Interviewer: Which surface does this nanobody cover? Its target is the tRNA (adenine(58)-N(1))-methyltransferase catalytic subunit TRM61 C-terminal domain-containing protein from the TACK group.

The target sequence is: MKVEDGDYVLLYSSKRDKFLVKVKKGKILHTRLGYIKLDDVIGSEYGTEVLTNIGKKFKIARPTFLDFLMKFKRKTQVIYPKDLGLILIYSNVFPGAKVVESGTGSGVLTATLANFVRPSGLVISYEIRKEFIDIARKNLEKAGLEKWVILKNKDITEGIDEDDVDSVVLDMASPWLVVDHAYKALKHGGTLTCFVPTYNQVEKMLKILHSSDFIDILLLDGMVRYYEVKPYAIRPKMHMVGHTGFIIVAKKP

The starting nanobody is: EVQLVESGGGLVQPGGSLRLSCAASGRTFSDNSMAWFRQAPGQEREFVAGIHWNGLLKLYADSVRGRFTNSRDNSKNTLYLQMNSLRAEDTAVYYCAAAGKNLFTDGTEEKDYDYWGQGTLVTVSS

Modelled complex:
Amino acid sequence: MKVEDGDYVLLYSSKRDKFLVKVKKGKILHTRLGYIKLDDVIGSEYGTEVLTNIGKKFKIARPTFLDFLMKFKRKTQVIYPKDLGLILIYSNVFPGAKVVESGTGSGVLTATLANFVRPSGLVISYEIRKEFIDIARKNLEKAGLEKWVILKNKDITEGIDEDDVDSVVLDMASPWLVVDHAYKALKHGGTLTCFVPTYNQVEKMLKILHSSDFIDILLLDGMVRYYEVKPYAIRPKMHMVGHTGFIIVAKKP
Amino acid sequence: EVQLVESGGGLVQPGGSLRLSCAASGRTFSDNSMAWFRQAPGQEREFVAGIHWNGLLKLYADSVRGRFTNSRDNSKNTLYLQMNSLRAEDTAVYYCAAAGKNLFTDGTEEKDYDYWGQGTLVTVSS
């Protein structure tokens, strides 16, 4: 497969020198290792190299989904990759699933869900703030996921318009206000998942869930430790992200 | 470009049923979200039913929910509207519409759609 004009590519020399760029005729990428004419990238095969003006090598790679996520414009707090992974597994998102999500924010969770319902699924995402919808739209387009997303500028606490939903995923301040709406929207066997940062929010959500017809309630958080990847110097990295939030999962029987 | 041709309109008694068809030609039908709108005499054109390109999202105006069913057959490039329990107030010209782009919206407004058919008249009277 060859790079076409307008494609996103990952140009990689090292962990310090990697760039997700949209290639365009006549554009130049400036790096600390010299510059690259993007004309020289267009038409190249993925897996080959391009040289800077001073002879330094960059690999031309196909971006992964994570490469795109890390480059989204962010005007909201976003969910970390470790939590996105847990949410995907525990919410039972699959190719073909119909998923309702709130709040869209910058679209990080939205894009993650969209990527995993492909090719035949759909994510319907609720967001009160129009400016966040505009940001999420641009991010989804950048990642090529727009086909699998509907963005609604609506308050989900007033109701969920969809029915026969496979999973409801809530990243919002007061998810307990949505529990009854989610139950009505979900298929039998569907899941409700939420992500909240505080014990106070966990307590409110659990009280409502225990008084509901949802079953198999789970509460968890996840921690990931990153290591240096140098041979003969493998050790934990100096910085570790601590608590980021709680994941609560429940199932509609 | 997409060309849309509606058919199946006619005269029917209250409580009766009709099935409208919208034949699409041109671009790949399976890539377009589609909708039905209607316009009664002297009224603005209003949303009736919508269906997402993959069929997973179907929306209905409150006035037709439970009575009308929207569906699509991508093998025949055709959109259908099954209308049951028809009422006098359902009398209108019914239009088929298709989006030219992926819709990020719920698809209930005229501005969401780029391609329109000529319409088919449905008359409900005793």

Designer: It covers strands carrying the target's Leu122, Ile150 and Leu151, nearby loops including Lys147, and a helix bearing Arg137, Leu140 and Glu141. The binder's CDR2 loop lies around Leu122, CDR3 reaches the helix, and CDR1 forms a salt bridge with Lys147. Numbering is sequential along each chain, with no antibody scheme. All structures and binding effects here are computed, not measured.

Interviewer: Call the best design so far the parent sequence. The first mutation is binder Asp106 to Tyr, where the aspartate only grazes the target's Ile150, Lys152 and Lys154. Is that an upgrade or a downgrade for binding?

Designer: A predicted downgrade, so the parent sequence stays. The design has no reliable bound arrangement, which leaves no contacts to explain the loss.

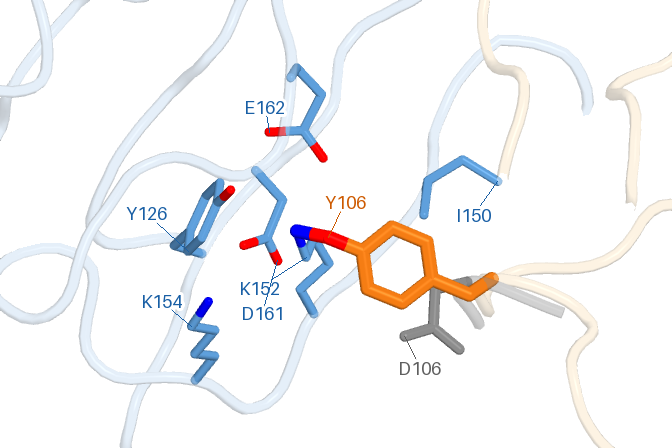
Binder Asp106 to Tyr near target Ile150, Lys152 and Lys154, with the old side chain gray, the new one orange and target residues blue. Here and below, any dashes link polar atoms that lie close in one sampled model; the text counts only contacts that most of the models share.

Interviewer: In CDR2, Leu57 rests against the target's Glu162. Would Leu57 to His bind better or worse?

Designer: Neither; the prediction is about the same, and leucine stays. Histidine touches the target's Leu122 and Ile150 as well as Glu162, but the cost of partly burying a polar ring may cancel the added packing.

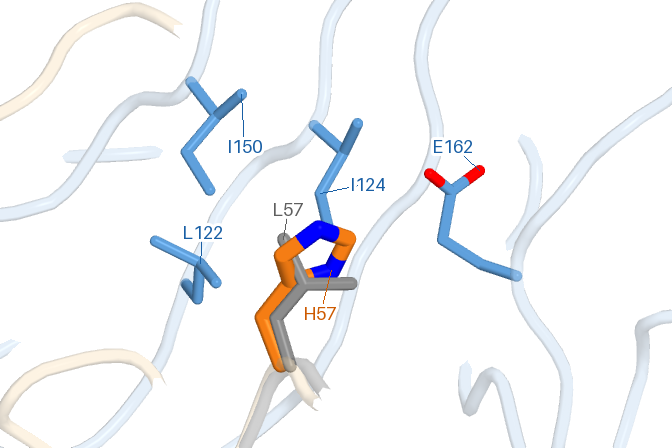
Binder Leu57 to His, with target Leu122, Ile150 and Glu162.

Interviewer: Ala99, in CDR3, makes no lasting contact with the target. Does Ala99 to Leu retain less affinity than the parent sequence?

Designer: No, it is predicted to hold more, and it is carried forward. Leucine makes no lasting contact either, but the interface shifts. Binder Leu56 gains packing on target Lys98, and binder Phe104 on target Val149, while binder His52 and Asn102 lose theirs on Ile150 and Lys147, respectively. The larger side chain may act indirectly, by adjusting how the loops sit.

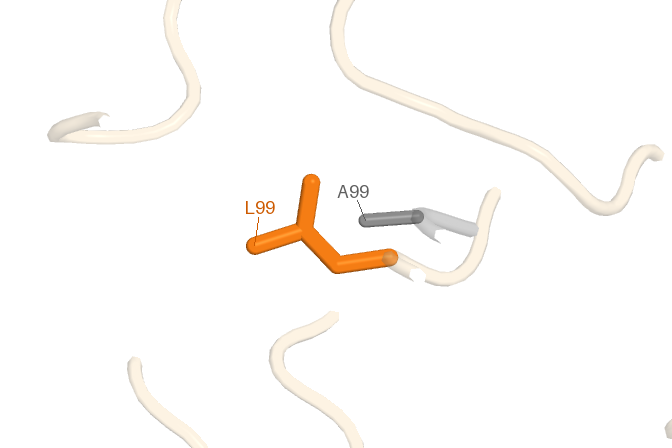
Binder Ala99 to Leu, with no target residue close enough to draw.

Interviewer: The binder's Asn102 now has no steady partner on the target. Is it fair to say that Asn102 to Phe outperforms the new parent sequence?

Designer: No, it is predicted to underperform, so asparagine stays. The ring lies against the target's Lys147, but binder Leu56 loses its packing on target Lys98. A local gain may come at the expense of fit elsewhere.

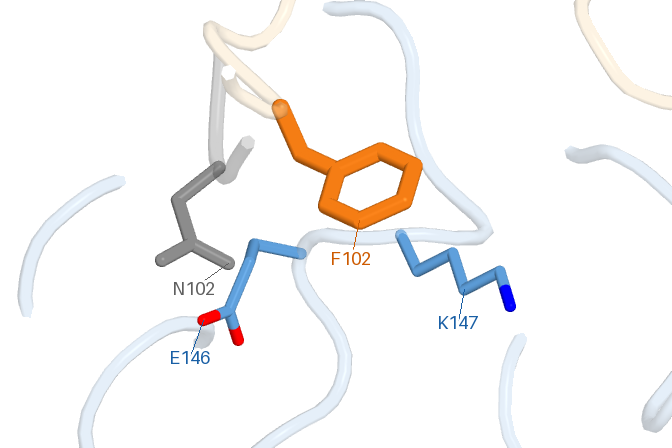
Binder Asn102 to Phe, beside target Glu146 and Lys147.

Interviewer: The binder's Phe104 nestles among the target's Arg137, Leu140, Glu141, Glu146, Val149 and Leu151, and its backbone hydrogen-bonds to that of Leu151. Is Phe104 to Tyr an upgrade or a downgrade?

Designer: A large predicted downgrade, and it is dropped. No dependable complex emerges. Tyrosine adds only a hydroxyl, so I infer that this pocket between helix and strand fits phenylalanine closely, lacking either room or a hydrogen-bond partner for the extra group.

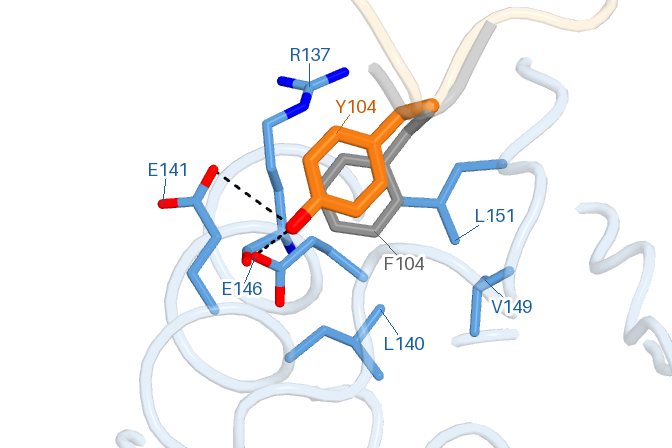
Binder Phe104 to Tyr, among target Arg137, Leu140, Val149 and Leu151.

Interviewer: Would Phe104 to Asn, replacing the ring in that same pocket, bind better or worse?

Designer: Far worse in the prediction, so phenylalanine remains. The binder cannot be placed with confidence. Asparagine is small and polar, and probably makes a poor partner for the target's nonpolar Leu140, Val149 and Leu151.

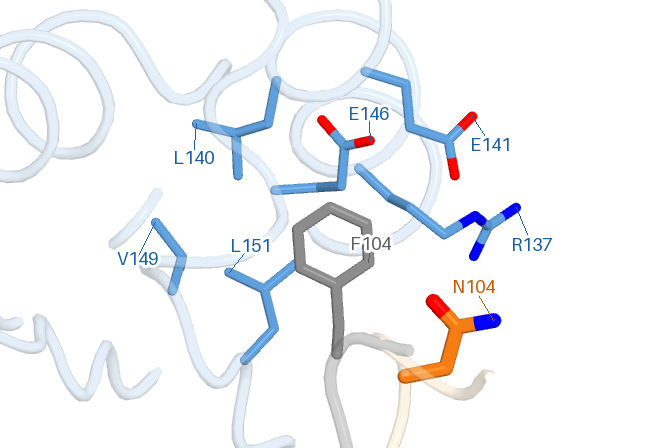
Binder Phe104 to Asn, among target Leu140, Glu141, Val149 and Leu151.

Interviewer: In the current parent sequence, Leu57 leans on the target's Leu122. Does Leu57 to Pro retain less affinity?

Designer: Yes, far less is predicted, and the mutation is set aside. There is no convincing bound structure. Proline restricts the backbone and removes its amide hydrogen, so it may distort CDR2 in a way that histidine does not.

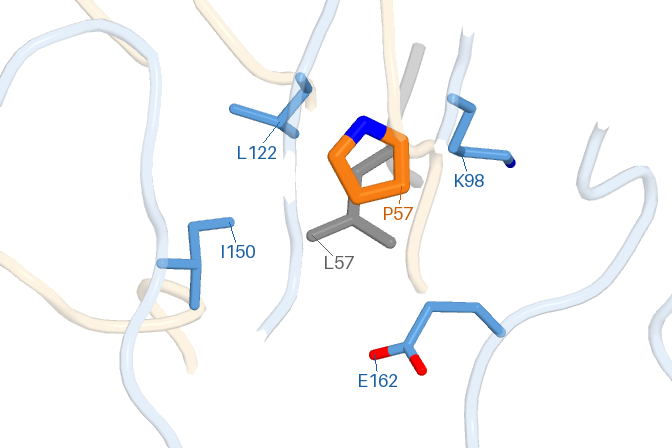
Binder Leu57 to Pro, with target Leu122, Ile150 and Glu162.

Interviewer: The next design combines binder Leu56 to Gln with Asp106 to Tyr. Leu56 sits against the target's Lys98, Gly121 and Leu122, with a backbone hydrogen bond to Lys98, while Asp106 skims Ile150 and Lys152. Does the pair outperform the parent sequence?

Designer: No, it is predicted to underperform by a wide margin, and neither mutation is kept. Its position on the target is uncertain. Glutamine may sacrifice nonpolar packing, but Tyr106 is already unfavorable in the starting design, so I cannot assign the loss to glutamine alone.

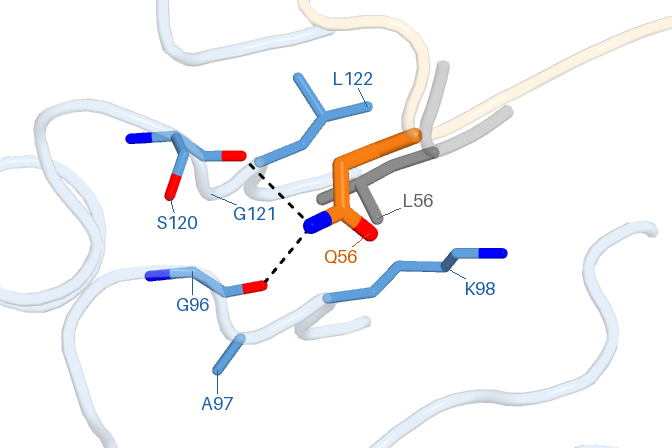
Binder Leu56 to Gln, near target Lys98, Gly121 and Leu122.

Interviewer: Leu103, in CDR3, only brushes the target's Glu146 and Val149. Is Leu103 to Tyr an upgrade or a downgrade?

Designer: A predicted upgrade, and this design becomes the parent sequence. Tyrosine settles against the target's Glu146 and Lys147. Those charged residues have nonpolar stems, so a broad ring can plausibly cover them while its hydroxyl stays in water.

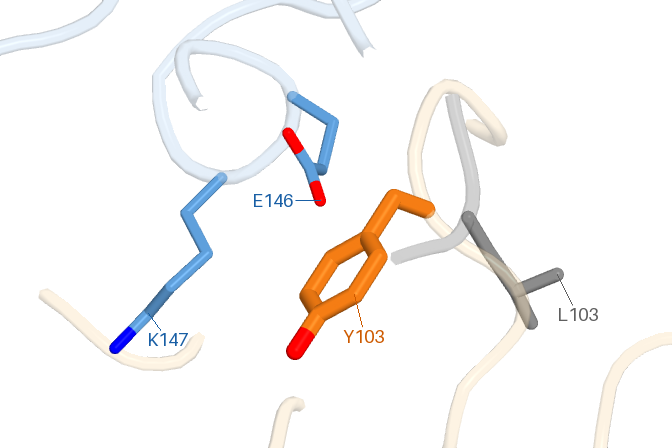
Binder Leu103 to Tyr, beside target Glu146 and Lys147.

Interviewer: The binder's Thr105 has only a glancing contact with target Ile150. Would Thr105 to Asp bind better or worse?

Designer: Worse, by the prediction, so the parent sequence is unchanged. Aspartate forms a salt bridge with the target's Arg137, so the contacts alone do not explain the result. Perhaps the bridge fails to repay the cost of stripping water from the charges, or of placing another acid beside binder Asp106.

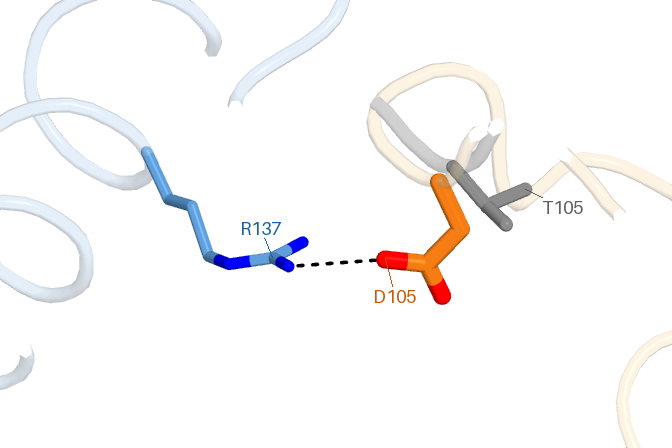
Binder Thr105 to Asp, with target Arg137.

Interviewer: Back to binder Phe104, in its pocket between the target's helix and Leu151. Does Phe104 to Ala retain less affinity?

Designer: Yes, the expected affinity is far lower, and the mutation is discarded. The design finds no well-defined place on the target. A methyl group would leave most of the pocket empty, and although alanine could still offer the backbone hydrogen bond, that is apparently not enough.

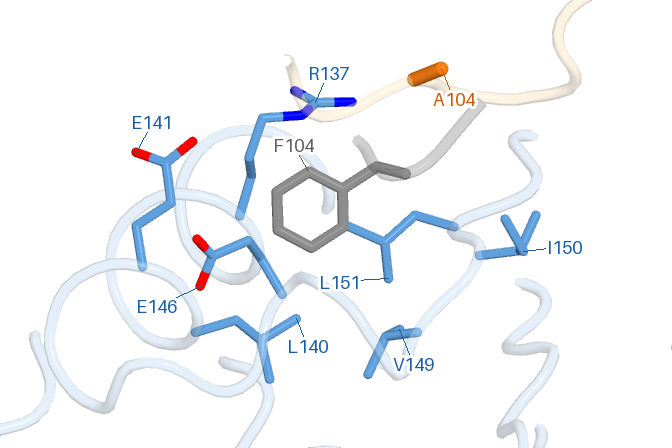
Binder Phe104 to Ala, among target Arg137, Leu140, Val149 and Leu151.

Interviewer: And Phe104 to Val, where the ring meets the target's Leu140, Val149 and their neighbors? Would you say it outperforms the parent sequence?

Designer: No, it is computed to fall far short, and phenylalanine stays. Again there is no trustworthy complex. Being hydrophobic seems insufficient here, as short, branched valine lacks the ring's reach and flat face.

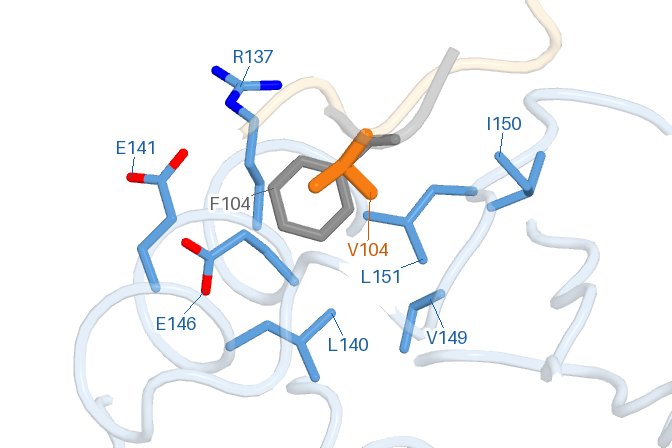
Binder Phe104 to Val, among target Leu140, Glu146, Val149 and Leu151.

Interviewer: Binder Leu56 now lies against the target's Gly121 and Leu122, keeping its backbone hydrogen bond to Lys98. Is Leu56 to Asp an upgrade or a downgrade?

Designer: A large predicted downgrade, so leucine stays. The bound arrangement is unresolved. Despite the nearby lysine, a charged group is probably a poor substitute for nonpolar contact with Leu122.

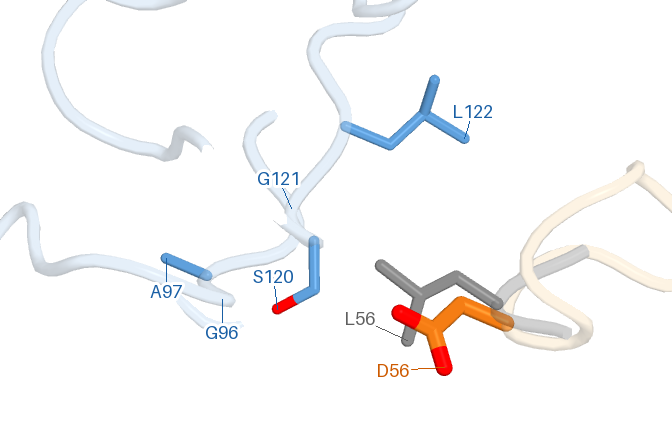
Binder Leu56 to Asp, near target Ser120, Gly121 and Leu122.

Interviewer: Would Leu56 to Phe, at that same contact with target Gly121 and Leu122, bind better or worse?

Designer: It is predicted to bind far worse and is not kept. The ring touches the target's Gly96, Ala97, Lys98 and Leu122, but the Gly121 contact and the backbone hydrogen bond to Lys98 disappear. The extra bulk may push CDR2 out of position, suggesting that leucine's shape matters along with its nonpolar character.

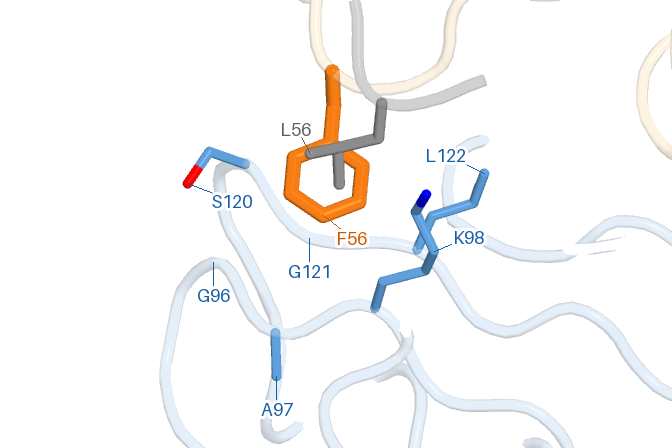
Binder Leu56 to Phe, near target Gly96, Ala97, Lys98 and Leu122.

Interviewer: Another design pairs binder Thr105 to Asp with Asp106 to Phe. Both old residues lightly touch the target's Ile150, and Asp106 also grazes Lys152. Does it retain less affinity?

Designer: No, it is predicted to hold more, and both mutations enter the parent sequence. Asp105 forms the salt bridge with target Arg137, and Phe106 rests on Ile150. Since Thr105 to Asp alone is unfavorable in the same background, the change at 106 makes the difference, perhaps by adding nonpolar packing and removing an adjacent negative charge. Whether Phe106 needs Asp105 is untested, and the contacts do not explain why tyrosine at 106 fares poorly in earlier backgrounds.

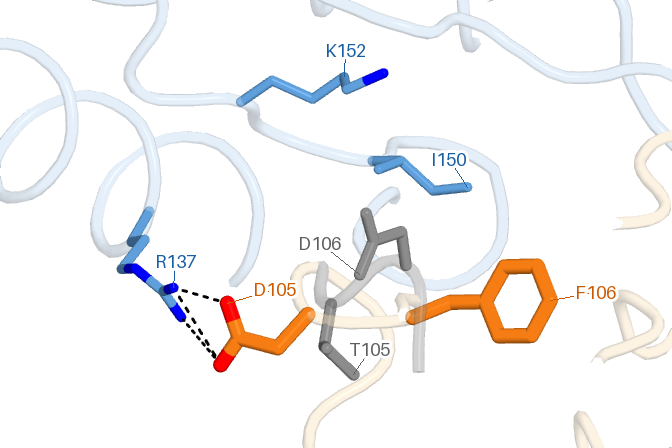
Binder Thr105 to Asp and Asp106 to Phe, with target Arg137, Ile150 and Lys152.

Interviewer: With that ring resting on target Ile150, is it fair to say that Phe106 to Ala outperforms the parent sequence?

Designer: No, it is predicted to underperform severely, so Phe106 stays. Alanine scarcely reaches Ile150. It is also uncharged, which suggests that the ring's packing matters beyond simply removing the aspartate.

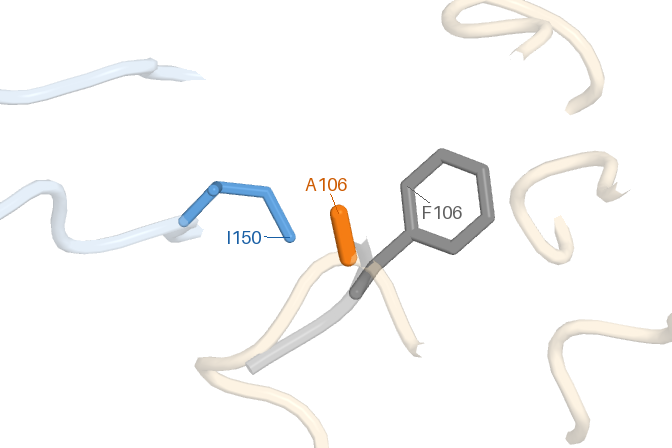
Binder Phe106 to Ala, beside target Ile150.

Interviewer: Which design is best overall?

Designer: The one combining Ala99 to Leu, Leu103 to Tyr, Thr105 to Asp and Asp106 to Phe. It is predicted to bind far better than the start, with moderate confidence in the modelled interface.

Its sequence is: EVQLVESGGGLVQPGGSLRLSCAASGRTFSDNSMAWFRQAPGQEREFVAGIHWNGLLKLYADSVRGRFTNSRDNSKNTLYLQMNSLRAEDTAVYYCAALGKNYFDFGTEEKDYDYWGQGTLVTVSS

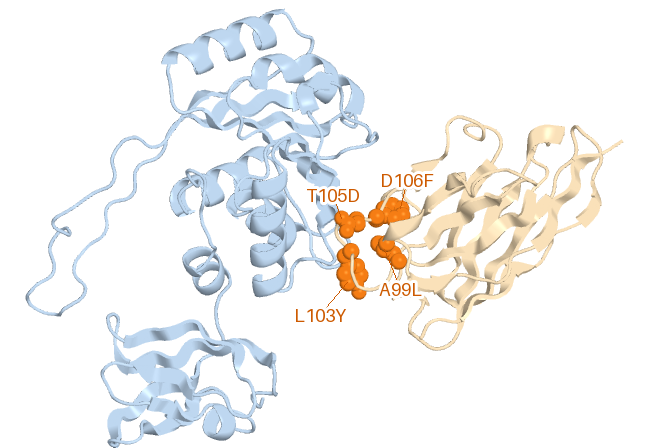
The whole final complex, with the target pale blue, the binder pale orange and side chains that differ from the start as orange spheres.

Interviewer: What does this target want from a binder?

Designer: The predictions favor an aromatic CDR3, with Phe104 in the pocket lined by the target's Leu140, Val149 and Leu151, Tyr103 across Glu146 and Lys147, and Phe106 on Ile150. Binder Asp105 pairs with target Arg137, but appears in an improved design only alongside Phe106. Leucine at binder position 99 seems to help indirectly.

In CDR2, they favor leucine at 56, against the target's Gly121 and Leu122, while 57 accepts leucine or histidine. Binder Asp31 keeps its salt bridge to target Lys147, His52 lies on Leu122 and Ile150, and Trp53 and Asn54 hydrogen-bond to the target's backbone, though no mutation tests these positions.

The predictions argue against shrinking the binder's Phe104 or adding a hydroxyl to it, and against aspartate or phenylalanine at 56, proline at 57, phenylalanine at 102 and alanine at 106. Tyrosine at 106 is also disfavored, at least beside Thr105. Overall, they favor preserving the close fits at 56 and 104 while adding packing at the loosely engaged positions 103 and 106.